The target is the actin maturation protease of Photinus pyralis.

Target sequence: MQFEWALKYPELYNFCLKFNLSELNDPIEVSYTNLEGILQEGPQCGLVALAICMRKPTKDTVEKLLTDARNSGYTYNGELFSAAEFLNLVQKHLPENEVSLYSGFLDSNHVISFLLKGGLMLVPYDCDKNHTPCNLNGHKAHWAAIIGVIVTSTVNFVIAKHGKSKNLAVWNIRDLAESNSQLVEFSEDRKLSNVKYKLPINGIGEENGLKCKSIWIAPTRV

Starting nanobody, numbered sequentially along its chain: QVQLQESGGGLVQAGGSLRLSCVASGRIFDTDMTVWFRQAPGKERKFVAAIYDDDIHYAESVKGRFTISRDNAKNTVHLQMNSLKPEDTAVYYCHSPLQKKEAEYWGKGTQVTVSS

This is the structural model for those sequences.
């Protein structure tokens, strides 16, 4: 029976029926953490992704996270262009979890293994107008929570939640990895705007930026 | 435990219609999805139709002939089956996975027999 593996996960089964991807017919391994989403109000995609991982996807939680991020000097309006600074915020609000910063290409066995063990990730990527990973040199950087993985014989997928939709997304991990790896610069159009942005000293493509960075939230042992 | 009860099956001639109902016994306050399956004798259980919020899905073999709908006031899901064919002969089951409760519920099935 088609998609029987997903039948016990209503949102994921609905996704499978809606898009009917043949690659999802017979997955080898699946890990999925059922986390509720929330729509972002403003440029707060990283804070929304964190609230989802905290299992507290509410406007009040996002507002508290925004206040904390502002007071810490990480953002003016909610945008987060430093994975290292965002790591500090995540560790503060998820003290029961082992939280670490990963530097590397996301389409790897190490990433797949972490997700299969029930790990969660906060991942920056370029977002197209369909809210899907794309390659825009870091000009449309967003954050998502990676809440699962689907391993198949041909393609590995990640399951994501982000502030642009309450519904889950399923992405080819290669597309996310390529998008994450090319977050090299801040948009000139944004530099010319009246909006203030908190940028890492050496740019978003450098050590304290976004390029090839992700935040890993290990499951609690108990 | 909550159980689902199917009704509306029976014997009908080809070209006829039946309306199946799936009613939850007990308290199902956050039903996310209802799926209809069917199983012919000696065959695997097959997907027929599903409803999830505003999303509706049909198997190709029933598209245009069957209509799934939800009556939220009565906690009931219907499957209107028109232009029935002998190949529609099966036991029809309703299924409701509830993600927030991490539970799933199955009906006992209702027999549909379509004579030529």
């Amino acid at each position: 029976m088609q998609f029987e593996w997903a039948l016990k996960y209503p949102e994921l089964y609905n996704f499978c029926l809606k898009f009917n991807l043949s690659e999802l017919n017979d997955p080898i391994e699946v890990s999925y953490t059922n986390l509720e989403g929330i729509l972002q109000e403003g440029p707060q995609c990283g804070l929304v992704a964190l609230a989802i991982c905290m299992r507290k996807p509410t406007k009040d939680t996002v507002e508290k996270l925004l206040t904390d991020a502002r007071n810490s000097g990480y953002t003016y309006n909610g945008e987060l262009f430093s994975a290292a600074e965002f790591l500090n915020l995540v560790q503060k609000h998820l003290p029961e979890n082992e939280v670490s910063l990963y530097s590397g290409f996301l389409d790897s066995n190490h990433v797949i293994s972490f997700l299969l063990k029930g790990g969660l990730m906060l991942v920056p990527y370029d977002c197209d107008k369909n809210h899907t990973p794309c390659n825009l040199n870091g000009h449309k950087a967003h954050w998502a929570a990676i809440i699962g993985v689907i391993v198949t014989s041909t393609v590995n997928f990640v399951i994501a939640k982000h502030g642009k939709s309450k519904n889950l997304a399923v992405w080819n991990i290669r597309d996310l990895a390529e998008s994450n790896s090319q977050l090299v610069e801040f948009s000139e159009d944004r530099k010319l705007s009246n909006v203030k942005y908190k940028l890492p000293i050496n740019g978003i493509g450098e050590e304290n930026g976004l390029k090839c960075k992700s935040i890993w939230i290990a499951p609690t042992r108990v | 435990q909550v159980q689902l009860q199917e009704s509306g099956g029976g014997l009908v001639q080809a070209g006829g219609s039946l309306r199946l109902s799936c009613v939850a016994s007990g308290r199902i306050f956050d039903t996310d999805m209802t799926v209809w399956f069917r199983q012919a004798p000696g065959k695997e259980r097959k997907f027929v139709a599903a409803i999830y919020d505003d999303d509706i899905h049909y198997a190709e073999s029933v598209k245009g002939r069957f209509t799934i709908s939800r009556d939220n006031a009565k906690n009931t899901v219907h499957l209107q089956m028109n232009s029935l064919k002998p190949e529609d002969t099966a036991v029809y089951y309703c299924h409701s996975p509830l993600q927030k409760k991490e539970a799933e519920y199955w009906g006992k099935g209702t027999q549909v027999t379509v004579s030529s």

All structures and binding outcomes here are predictions from computer models, not measurements.

What's the verdict on a mutant with V to D at position 35, D to S at 55 and Q to Y at 99?

Prediction: Unfavourable, with far weaker binding. The mutant has no reliable pose, so only the old contacts offer clues. In the starting binder, CDR2's D55 hydrogen-bonds to target N14 and forms a salt bridge with K18, while CDR3's Q99 hydrogen-bonds to target Y32, N34 and the E11 backbone. Disturbing both polar anchors while putting a charge near target L7 and Y13 may be too much.

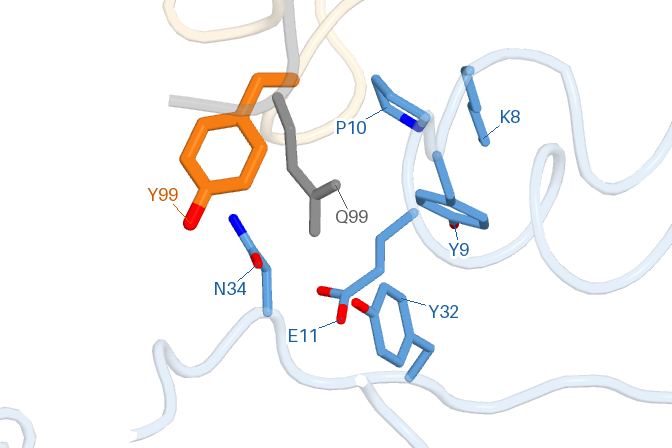
Q to Y at 99, overlaid on the earlier pose near target E11, Y32 and N34, with the old side chain gray, the new one orange and the target blue. In every panel, a dashed line is a polar contact in that particular model; only those that persist from model to model count as bonds in the text.

Do Y to F at position 52 and Q to R at 99 leave affinity intact?

Prediction: Yes, affinity is about the same. Binder F52 rests against target P10, E11 and N14 just as tyrosine does, suggesting the hydroxyl is dispensable. R99 trades glutamine's contacts for a backbone hydrogen bond to target N34 and a salt bridge with E36, perhaps an even exchange. The starting design stays.

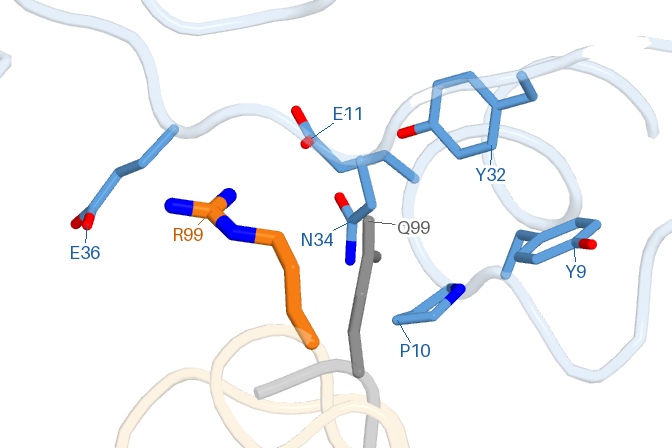
Q to R at 99, with target E11, N34 and E36.

Would a mutant with D to Y at position 32, A to I at 50 and Y to F at 52 outcompete the starting design?

Prediction: No, it would plausibly lose by a wide margin. Binder position 32 makes no lasting contact either way, and F52 keeps its partners. Where A50 only grazes target L17, I50 presses against Y13, N14 and L17. However, binder M33 and D55 stop packing on target N14, and H57 loses its hydrogen bond there. The larger side chain may crowd its neighbours off this helix.

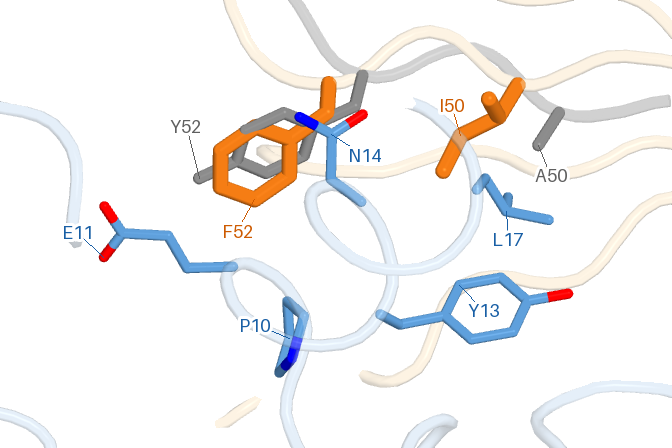
Y to F at 52 and A to I at 50, with target P10, Y13, N14 and L17.

Do P to V at position 97, Q to R at 99 and K to Y at 100 weaken binding?

Prediction: No, they strengthen it. In CDR3, V97 keeps proline's contacts with target K8 and P10, and R99 replaces glutamine's network with a backbone hydrogen bond to N34. Y100 gives up lysine's salt bridge with target E36 to lie against N34 and E36, while binder E104 now touches target K8. Broader packing may explain the gain, though no change is isolated. All three carry forward in the best design so far.

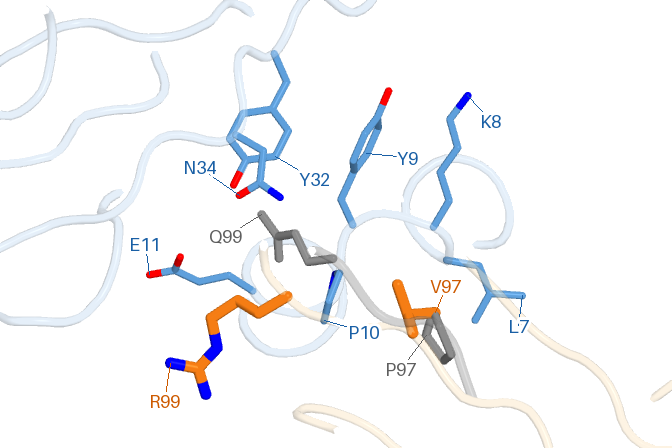
Q to R at 99 and P to V at 97, with target K8, P10, E11 and N34.

After Y to F at position 52 and K to S at 101, how well does this binder bind?

Prediction: Probably better than before. Binder F52 keeps the same partners, and neither residue at 101 holds on to the target. The differences lie elsewhere: R99 now packs against target E11, and E102 touches and hydrogen-bonds to N34, which Y100 leaves. CDR3 may be settling into a better fit. Both changes join the best design so far.

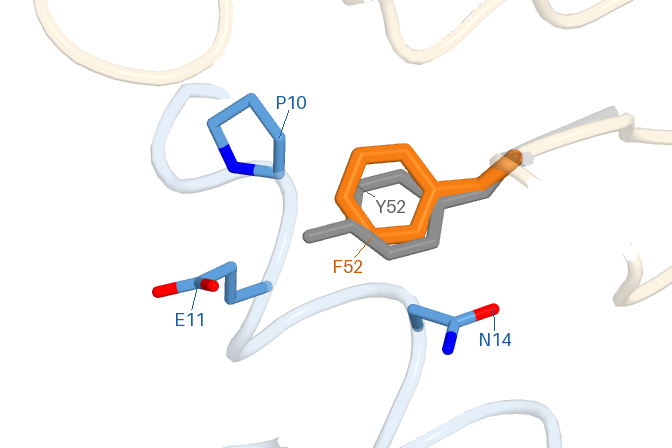
Y to F at 52, with target P10, E11 and N14.

Assume F to G at position 52, Y to W at 100 and E to S at 102 are introduced. Is binding predicted to drop?

Prediction: Yes, steeply, and no dependable pose emerges. Glycine removes the ring covering target P10, E11 and N14, tryptophan adds bulk beside E36, and serine shortens the side chain reaching Y9 and N34. The missing ring is a plausible cause, but the three cannot be separated.

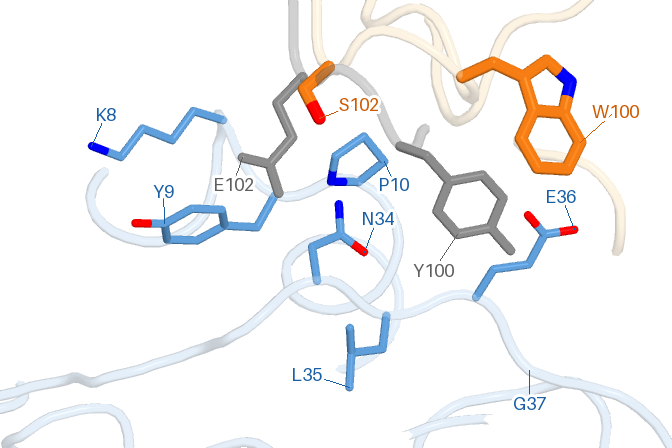
E to S at 102 and Y to W at 100, overlaid on the earlier pose near target Y9, N34 and E36.

What's the verdict on D to Q at position 55 with E to I at 102?

Prediction: Unfavourable, with much weaker binding. Binder Q55 still hydrogen-bonds to target N14, but loses the packing there and, being uncharged, the salt bridge with K18. I102 has no side-chain group to hydrogen-bond with target N34, and makes no lasting contact at all. Either loss could matter.

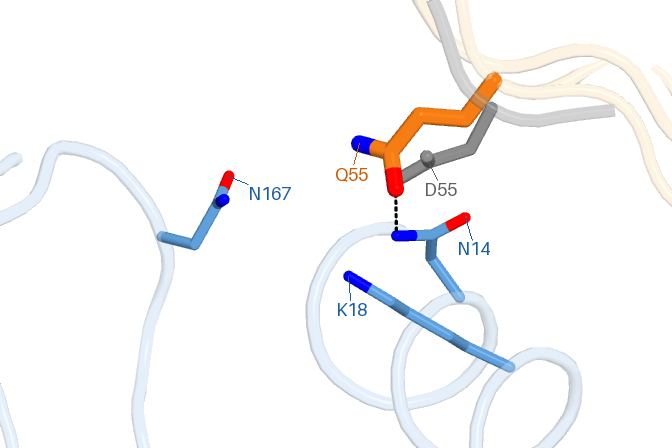
D to Q at 55, with target N14 and K18.

Do H to Q at position 57 and E to S at 102 leave affinity intact?

Prediction: No, affinity drops sharply. In CDR2, Q57 stays against target L17 and K18 but lacks histidine's hydrogen bond to N14, and D55 stops packing on N14. Binder S102 keeps the hydrogen bond to target N34 and trades packing on Y9 and N34 for contacts with K8, including a hydrogen bond to its backbone. The looser hold on N14 seems the likelier cause.

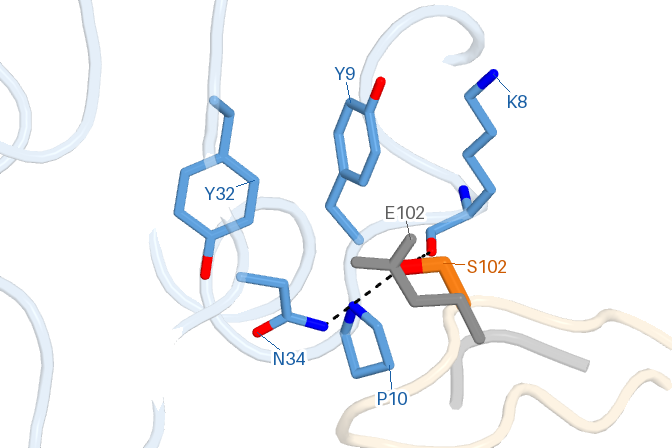
E to S at 102, with target K8, Y9 and N34.

Would a mutant with F to Y at position 52, Y to K at 100 and E to Y at 102 outcompete the best design so far?

Prediction: No, it would plausibly lose. Binder Y52 keeps the usual contacts, and Y102 holds target N34 but not Y9. K100 lets go of target E36, and R99 loses its packing on E11 and backbone bond to N34. Added contacts from binder V35 to target Y13 and W106 to L7 apparently cannot offset the looser CDR3.

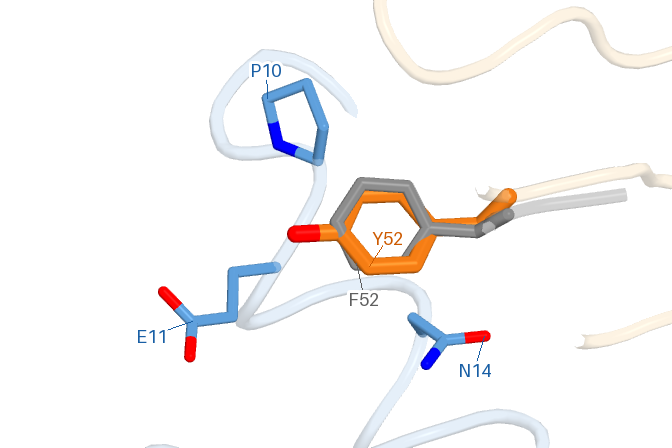
F to Y at 52, with target P10, E11 and N14.

Do I to L at position 56 and S to E at 101 weaken binding?

Prediction: No, binding looks unaffected. Neither binder position engages the target steadily before or after, which probably explains why even a new charge is tolerated. The changes are not kept.

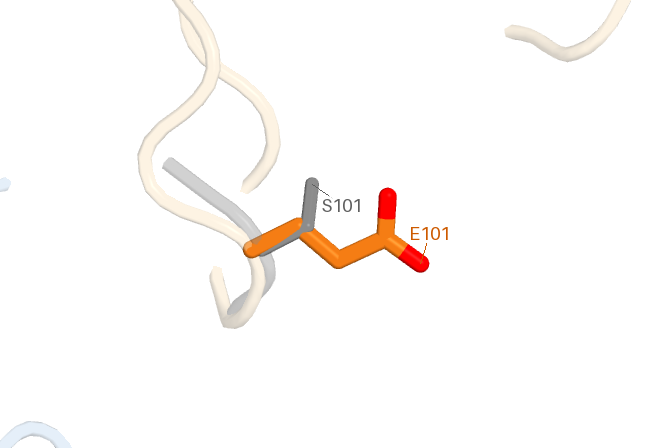
S to E at 101, with no target residue close enough to draw.

After V to W at position 35 and V to Y at 97, how well does this binder bind?

Prediction: Probably far less well than before, with no trustworthy pose. Binder V35 just brushes target L7 and Y13, while V97 sits against K8 and P10. Large rings may simply not fit here, though either change could be responsible.

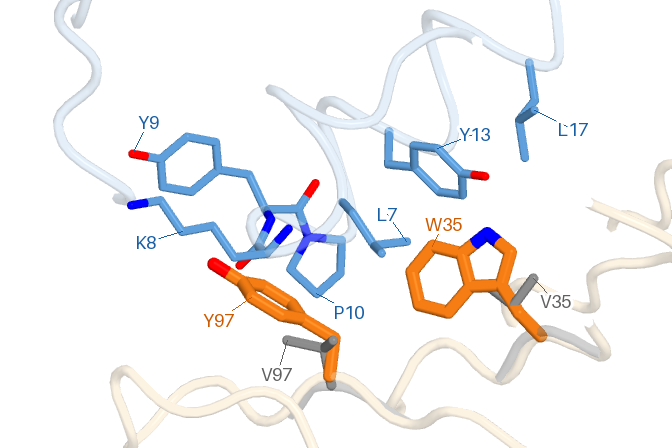
V to Y at 97 and V to W at 35, overlaid on the earlier pose near target L7, K8, P10 and Y13.

Assume R to F at position 99 and Y to R at 100 are introduced. Is binding predicted to drop?

Prediction: Yes, it is expected to drop. Binder F99 keeps the backbone bond to target N34 and lies against N34 and E36, but gives up arginine's packing and salt bridge with E11. R100 replaces tyrosine's packing on target E36 with a salt bridge. The ring and the charge seem better placed in their previous order.

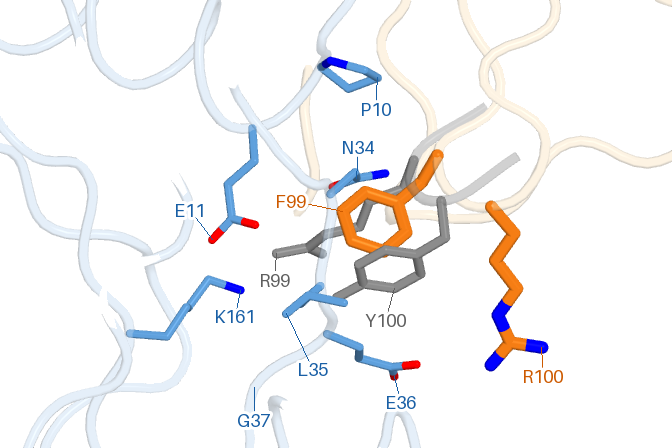
R to F at 99 and Y to R at 100, with target E11, N34 and E36.

What's the verdict on V to D at position 35 with Y to R at 100?

Prediction: Unfavourable, with weaker binding. Binder R100 both touches target E36 and forms a salt bridge with it, while D35 grazes L7 and Y13 as valine does. The contacts alone don't explain the decline. Burying an unpaired charge at 35 may be costly, or the ring at 100 may be missed.

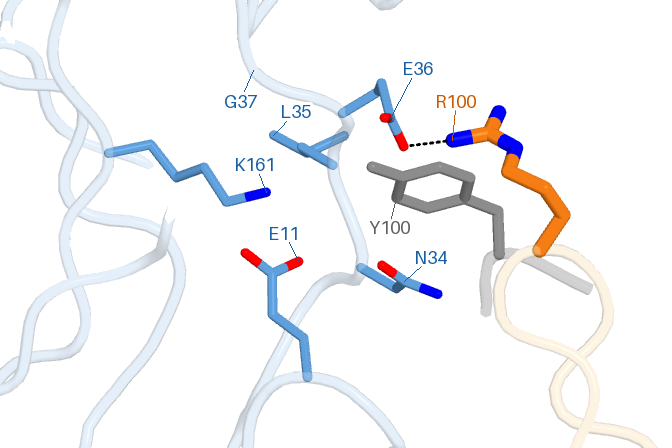
Y to R at 100, with target N34, E36 and K161.

Do M to L at position 33 and D to T at 55 leave affinity intact?

Prediction: No, affinity falls a long way. In CDR1, L33 keeps target P10 and Y13 but touches L7 in place of N14. T55 still hydrogen-bonds to target N14, but packs on L17 instead and has no salt bridge with K18. Binder H57 loses its bond to N14, and framework F47 moves from target L17 to M1, which F37 leaves. The binder appears to slip along the helix.

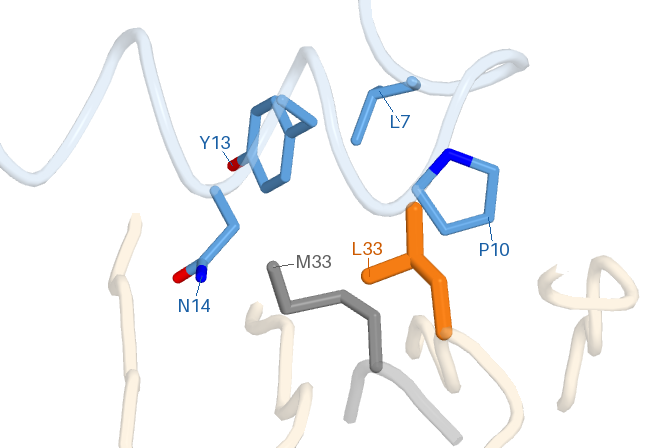
M to L at 33, with target L7, P10, Y13 and N14.

Would a mutant with D to Y at position 55, L to F at 98 and E to R at 102 outcompete the best design so far?

Prediction: No, it would plausibly lose heavily. Binder Y55 touches target N14 and hydrogen-bonds to N167, but forfeits aspartate's bonds to N14 and K18. F98 loses leucine's faint contact with target P10, and R102 only skims P10 and N34. Binder D32 gains target P10, but M33, V97 and R99 stop packing on N14, K8 and E11 respectively. The damage seems spread across the interface.

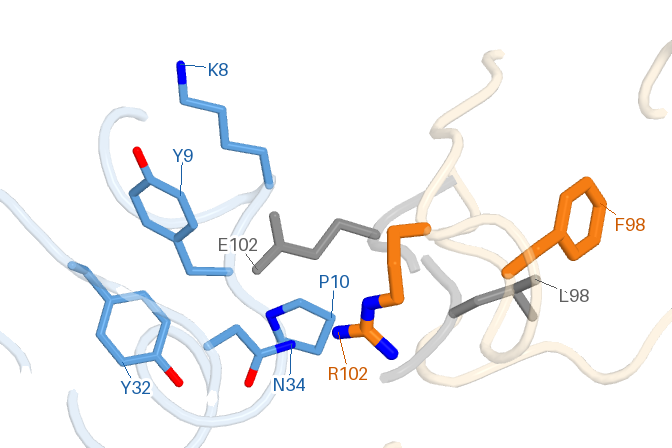
E to R at 102 and L to F at 98, with target Y9, P10 and N34.

The best design overall, predicted to bind better than the start, carries Y to F at 52, P to V at 97, Q to R at 99, K to Y at 100 and K to S at 101.

Final sequence: QVQLQESGGGLVQAGGSLRLSCVASGRIFDTDMTVWFRQAPGKERKFVAAIFDDDIHYAESVKGRFTISRDNAKNTVHLQMNSLKPEDTAVYYCHSVLRYSEAEYWGKGTQVTVSS

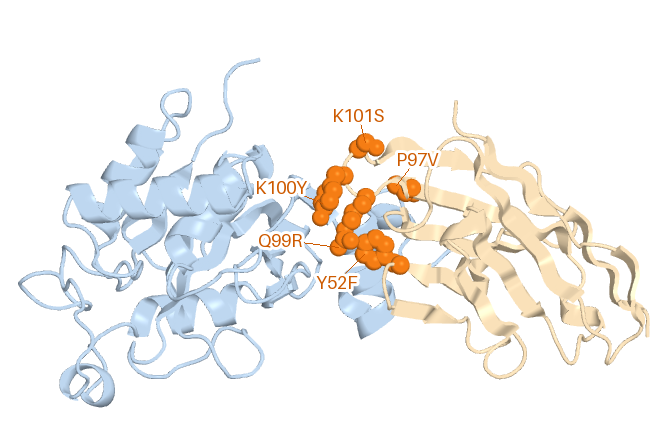
The final complex, with the target pale blue, the binder pale orange and the changed side chains as orange spheres.

The predictions favor a binder that grips the target's helical face from P10 to K18. That means M33 against P10, Y13 and N14, an aromatic ring at 52, and D55 and H57 both hydrogen-bonding to N14, with the aspartate also pairing with K18. Binder F37, F47 and H95 cover target M1, L7 and L17. In CDR3, the models favor compact V97 against target K8 and P10, positively charged R99 at E11, aromatic Y100 on E36 and a hydrogen-bonding E102 at N34. Binder positions 56 and 101 appear tolerant.

Because the changes come in groups, the warnings are inferences: avoid replacing D55 or H57, removing the ring at 52, adding bulk at 35, 50 or 97, or putting a charge at 35. Above all, the predictions favor preserving the contacts around target N14 over gaining new ones elsewhere.